Researcher: The target is a bacterial pyridoxamine 5'-phosphate oxidase N-terminal domain-containing protein.

Target sequence: MSNLVAVKKYIEDIFRISRFAVLATESYGQPHASLIAVTPMENFRKLIFATYRNTRKYQNLTYNGKVAVLVESVDINRSGLKDSFVLTAFGQVEDIDIAEKDLVSRAHLERHPGLLSFMQSKDCALVRIKVDSYQVVRGIDDVEWWTIADLDVPEVDDTLI

Starting minibinder: GFKELFKSLDLDEDDDKIFAKLKAFVKKNYPGLSPEHIKHIASVALVFFKKVRKLYKDNGDSEESEEEFEDIIKELEPDVRFLLAEAND

Predicted complex (target, then binder):
Amino acid sequence: MSNLVAVKKYIEDIFRISRFAVLATESYGQPHASLIAVTPMENFRKLIFATYRNTRKYQNLTYNGKVAVLVESVDINRSGLKDSFVLTAFGQVEDIDIAEKDLVSRAHLERHPGLLSFMQSKDCALVRIKVDSYQVVRGIDDVEWWTIADLDVPEVDDTLI
Amino acid sequence: GFKELFKSLDLDEDDDKIFAKLKAFVKKNYPGLSPEHIKHIASVALVFFKKVRKLYKDNGDSEESEEEFEDIIKELEPDVRFLLAEAND
């Protein structure tokens, strides 16, 4: 029980530090890795990114919506201590209802204010990932798997996203 | 790089003139980008330049301002890398 609060905090810390992630997609057995600017929403149950439709990552999603998202954060600033985290989200893309698109777009721009011009491009699409599970590695010794159900800790503060 | 460019720019100059200088820098230093991609990268740079403008207007020219300026440049770099990667994906 108390471990769930600690893991939730690690996920919060990683996304607080790192605005970018590696997106893994595939088509016809060929994996592809690419960089995304990422925004967590709905208490880490959803991940948002924007990309041109004319990219390998977007084209792969039309073939296979299953994805992985890897976020790495290394913070060795304070007293030589290392707060290094590797988080991998596993999930699949889902449609964003027209009624939700403004909310999603504003959340993404709030976290990535420099990307307004890019997001206004006619070729740019918003993509939402429904997360199924997280794997979190802290330091070099701690590896934990968490499902979305593990994120339903009653005392989680939703305002941290 | 962007650090040296930002130091050379006039903090009081109009955003349109700053944006033109940022586009020229991007075009020179990242040859082969389309005008649209140049615009997107210059737009990111303008957002961060406005943070630098506000920093120095609020706090003056000091060691603390210079340190925070370095942090702003470090925040800018990942956005630029992302947009360069998008242009080549």

Modeller: All the structures and binding effects here come from a prediction model, not from laboratory measurement.

Researcher: What does D89->V do, at the binder's C-terminus?

Modeller: Predicted binding is about the same. The aspartate lies against target T55, hydrogen-bonds to the backbone of R56 and forms a salt bridge with K57. Valine gives all that up and touches target N54 instead, while binder H37 gains a hydrogen bond to target Y52. The starting sequence remains the working design.

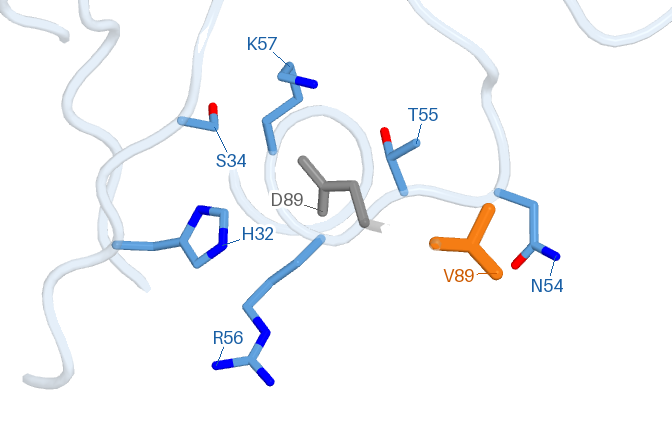
D89->V near target N54, T55, R56 and K57, with the old side chain in gray, the new one in orange and target residues in blue. Only one of the repeated predictions is pictured each time, with dashes for its possible hydrogen bonds; the description keeps to bonds found in a majority of the models.

Researcher: How about R81->K, in the binder's helix 4?

Modeller: The swap is computed to be neutral. Both side chains are long and positive, and both only graze target L35. Binder H37 again picks up a hydrogen bond to target Y52, with no evident benefit. R81 stays.

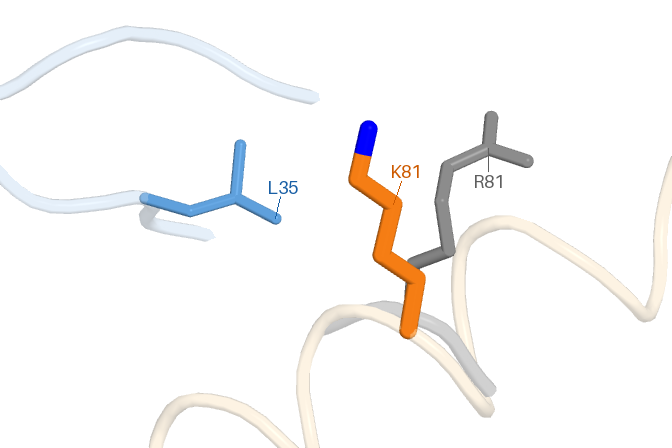
R81->K beside target L35.

Researcher: And L83->Y, in the same helix?

Modeller: That mutant is predicted to bind far more weakly. Leucine rests against the target's hydrophobic L115 and F118. Tyrosine keeps those contacts and adds a hydrogen bond to the backbone of target G114, but binder V47 loses touch with that glycine. The larger ring may crowd the spot and push the binder's helix 3 away, costing more than a hydrogen bond repays. L83 stays.

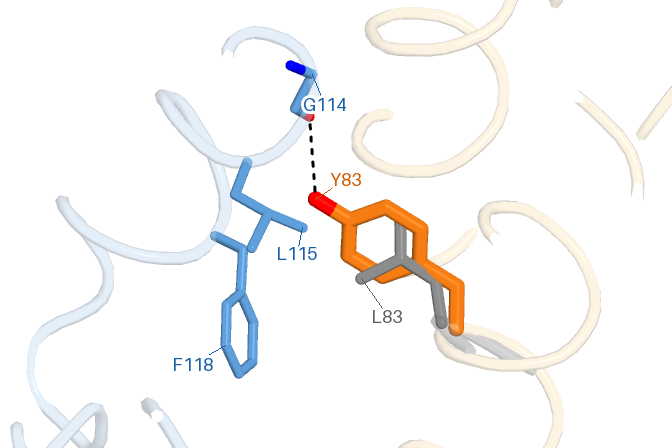
L83->Y with target G114, L115 and F118.

Researcher: What happens with V44->A, in helix 3?

Modeller: It is computed to be favorable, and the mutant becomes the working design. Both valine and alanine sit against target G114. Glycine has no side chain, so a small partner may let the binder settle closer, and alanine also suits a helix better than branched valine. That is inference, as the contacts show no clear gain: binder H40 now leans on target Y52 but loses its hydrogen bonds to S117 and the backbone of F118.

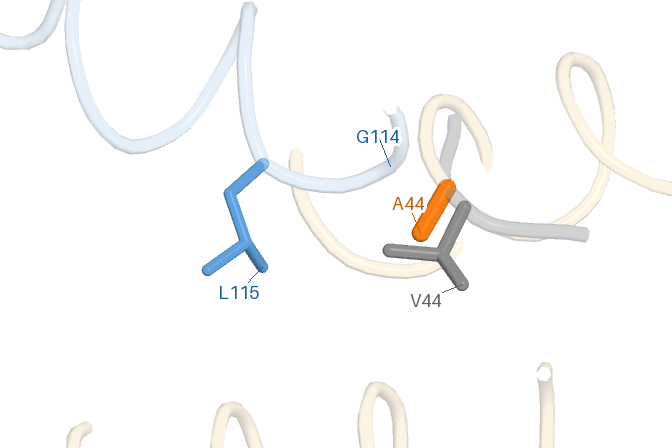
V44->A next to target G114 and L115.

Researcher: With A44 in place, what about D89->P?

Modeller: There is little change in predicted binding. Proline still touches target T55, but makes neither the hydrogen bond to R56 nor the salt bridge with K57. Elsewhere, binder H37 gains a hydrogen bond to target Y52, and binder H40 trades its packing against that ring for a hydrogen bond to target S117. The swap is not kept.

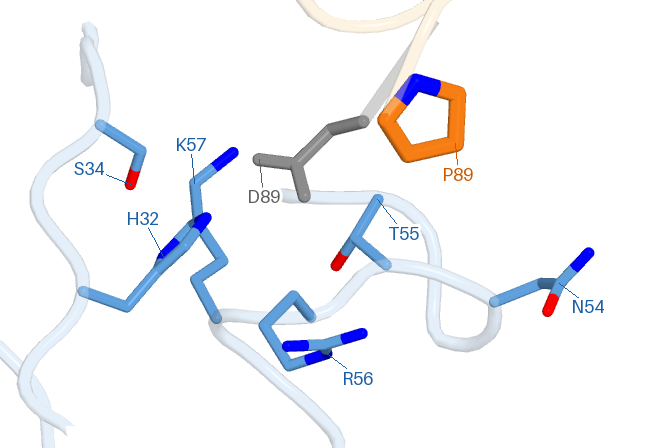
D89->P near target T55, R56 and K57.

Researcher: How does P78->E fare, in helix 4?

Modeller: This mutant is predicted to bind more tightly. Proline touches target F20, and glutamate keeps that contact while adding a salt bridge with target R19. Binder H40 eases off target Y52 and recovers its hydrogen bonds to S117 and the F118 backbone, and binder D79 meets target L115. A negative charge near the arginine may help, as may relieving the helix of a proline, so the bridge itself need not be the cause. The working design now carries A44 and E78.

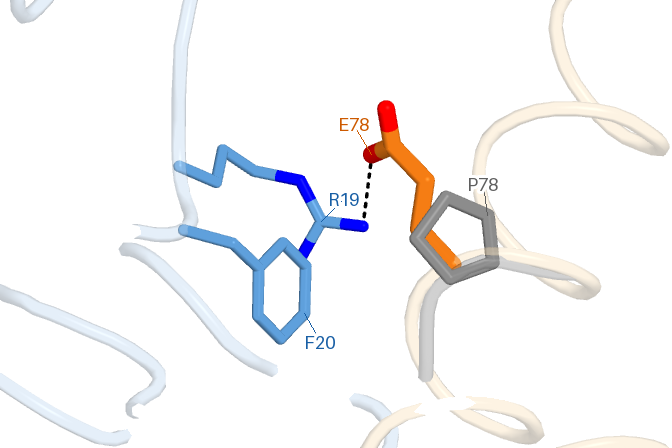
P78->E with target R19 and F20.

Researcher: What does reversing a charge in helix 3 do, with K51->E?

Modeller: Computed binding hardly moves. Lysine and glutamate each just brush target P113, which offers no charge to pair with. K51 stays.

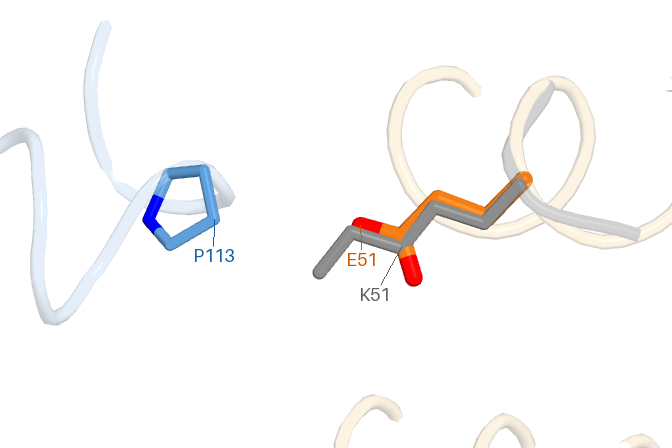
K51->E beside target P113.

Researcher: And an aromatic ring there, K51->Y?

Modeller: That is also computed to be neutral. Tyrosine makes fuller contact with target P113 than lysine does, as aromatic rings often do with proline, but this position seems too peripheral for that to matter. The working design is unchanged.

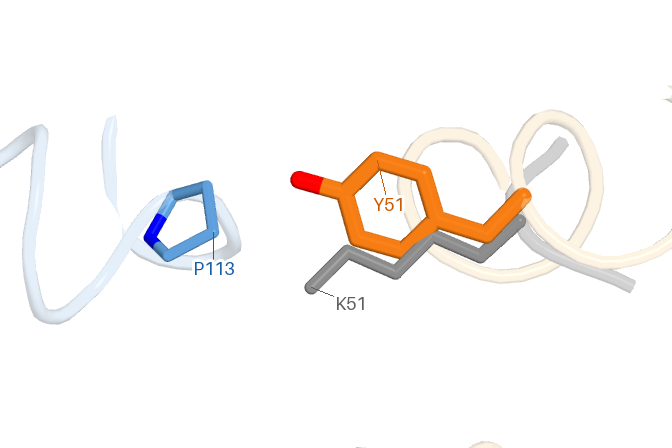
K51->Y beside target P113.

Researcher: What about R81->S, in helix 4?

Modeller: The mutant is predicted to bind about as well as the working design. Short serine loses the arginine's glancing contact with target L35 and finds no lasting replacement. Together with the lysine result, this suggests position 81 contributes little. R81 is retained.

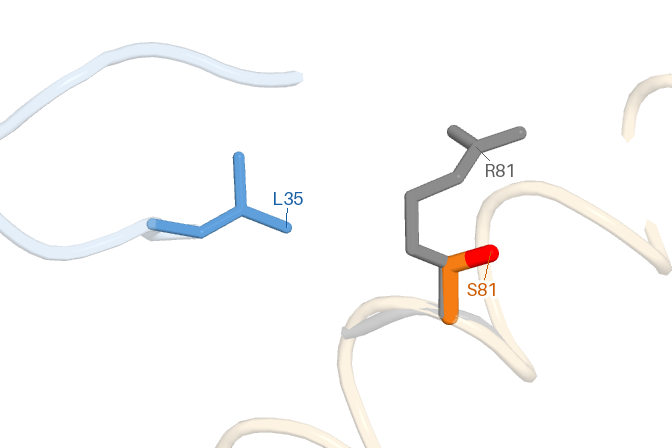
R81->S near target L35.

Researcher: How does D79->E come out, in that same helix?

Modeller: It is computed to be unfavorable. Aspartate forms a salt bridge with target R19 and touches L115. Glutamate keeps both, reaches target F20 and H112, and hydrogen-bonds to the G114 backbone. Binder E75 also gains packing against target R19, and binder F82 against target A37. These additions don't explain the loss, though the longer side chain may force its charge into a cramped, partly buried spot. D79 stays.

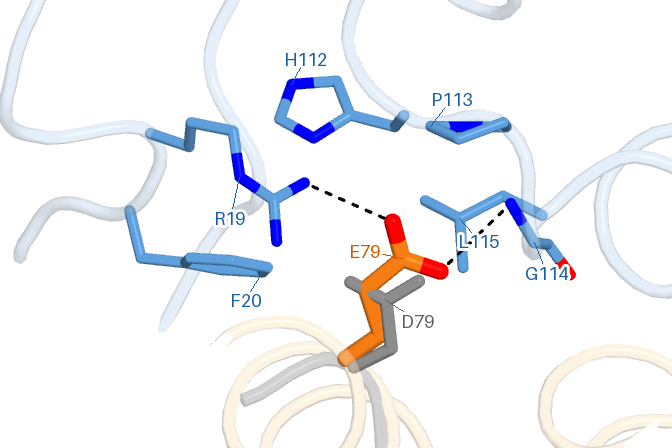
D79->E among target R19, F20, H112, G114 and L115.

Researcher: What is the effect of E36->N, in helix 3?

Modeller: Predicted binding stays level. The glutamate hydrogen-bonds to target S121, whereas the shorter asparagine has no consistent partner. Binder H40 also loses its hydrogen bond to the backbone of target F118. Neither bond appears essential, perhaps because water can take their place. The swap is set aside.

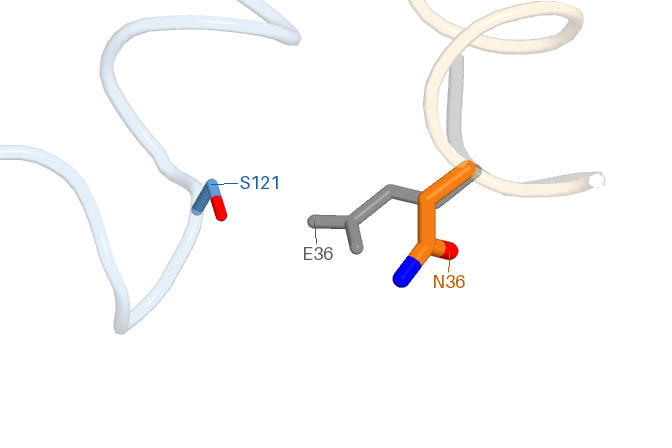
E36->N near target S121.

Researcher: And H40->N, a turn further along?

Modeller: It makes no real difference to computed binding. Asparagine reproduces most of what histidine does, hydrogen-bonding to target Y52, S117 and the F118 backbone while nestling against S117 and F118. Only the bond to the S117 backbone goes. Its amide can donate and accept hydrogen bonds much as the histidine ring does, which probably explains the tolerance. H40 remains.

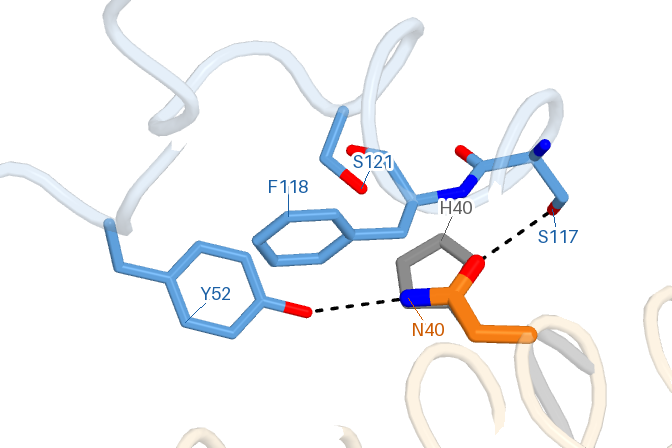
H40->N with target Y52, S117, F118 and S121.

Researcher: Back at the binder's C-terminus, what does D89->Y do?

Modeller: The prediction is for essentially unchanged binding. Tyrosine abandons the aspartate's contacts with target T55, R56 and K57 and makes no stable ones of its own. Since valine and proline are tolerated too, this chain end probably adds little, however good its salt bridge looks. D89 stays.

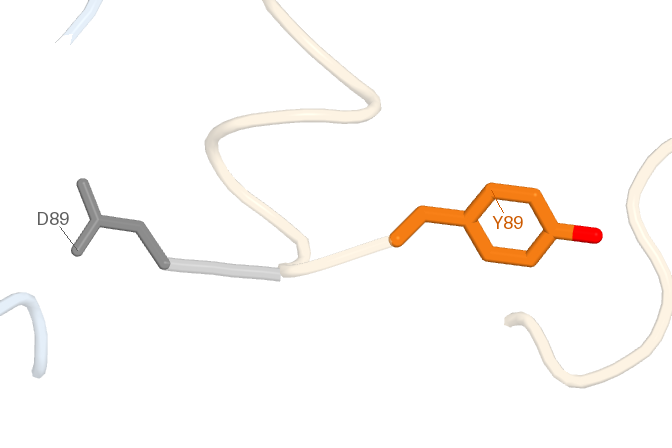
D89->Y, with the old binder laid onto the new pose and no target residue close enough to be drawn.

Researcher: What about H37->A, in helix 3?

Modeller: This swap is computed to be neutral. Histidine lies against target Y52, and alanine no longer reaches the target. Binder H40 and E86 also engage that tyrosine, which may make H37 redundant. The working design stands.

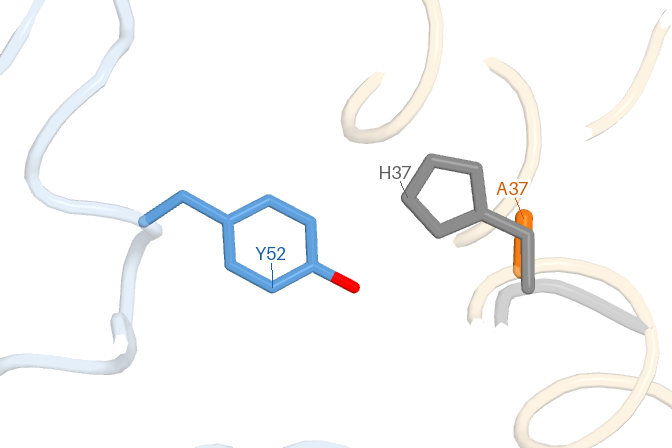
H37->A near target Y52.

Researcher: What if the acid at binder position 78 is shortened, with E78->D?

Modeller: Predicted binding is much the same. Aspartate still touches target F20 but loses the salt bridge with R19. The earlier gain over proline therefore seems not to need that bridge, and more likely reflects nearby negative charge or the removal of proline. E78 stays.

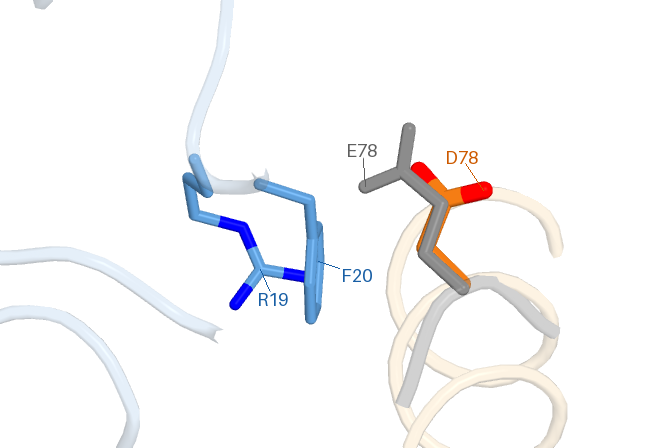
E78->D with target R19 and F20.

Researcher: How does F82->T fare, in helix 4?

Modeller: The mutant is predicted to bind more weakly. Phenylalanine fills a hydrophobic patch formed by target F20, L35, I36, L115 and F118. Threonine keeps L35 and I36 and adds A37, but loses the rest, probably leaving the patch underfilled. Binder V47 parts from target G114, and binder H40 loses its bond to the backbone of target S117. Binder D79 gains hydrogen bonds to target H112 and the G114 backbone, and binder E75 leans on target R19, but these apparently don't compensate. F82 stays.

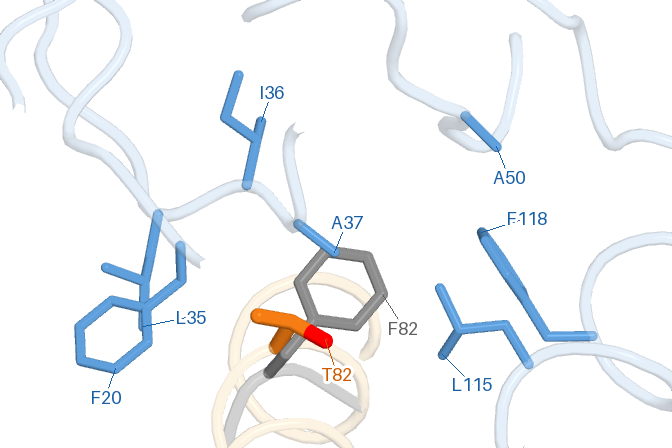
F82->T among target F20, L35, I36, A37, L115 and F118.

Researcher: Which design is best overall?

Modeller: The one carrying V44->A and P78->E. It is predicted to bind far more tightly than the starting design, and its interface is modelled with confidence.

Final sequence: GFKELFKSLDLDEDDDKIFAKLKAFVKKNYPGLSPEHIKHIASAALVFFKKVRKLYKDNGDSEESEEEFEDIIKELEEDVRFLLAEAND

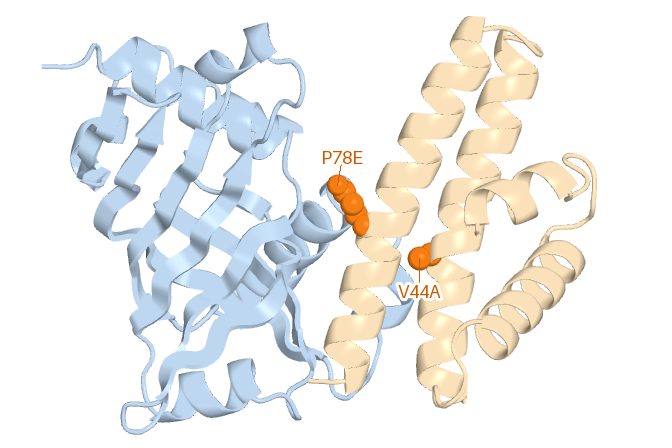
The whole final complex, with the target in pale blue, the binder in pale orange and the side chains changed by V44->A and P78->E as orange spheres.

Researcher: So what does this target want from a binder?

Modeller: The predictions favor a closely fitted hydrophobic core on the binder's helix 4. That means a large aromatic at 82 to span the target's patch from F20 to F118, and leucine rather than tyrosine at 83, against target L115 and F118. On helix 3, they favor small alanine at 44, facing target G114. Near target R19, they prefer short aspartate at binder position 79, and either acid at 78 in place of proline.

Histidine or asparagine at binder position 40 can supply the hydrogen bonds around target Y52 and S117. Binder E86 engages target T51, Y52, K57 and F118, but no swap tests its importance. Binder positions 36, 37, 51, 81 and 89 tolerate every change tried. The predictions argue against shrinking 82, enlarging 83 or lengthening 79, and against assuming that an added contact means tighter binding.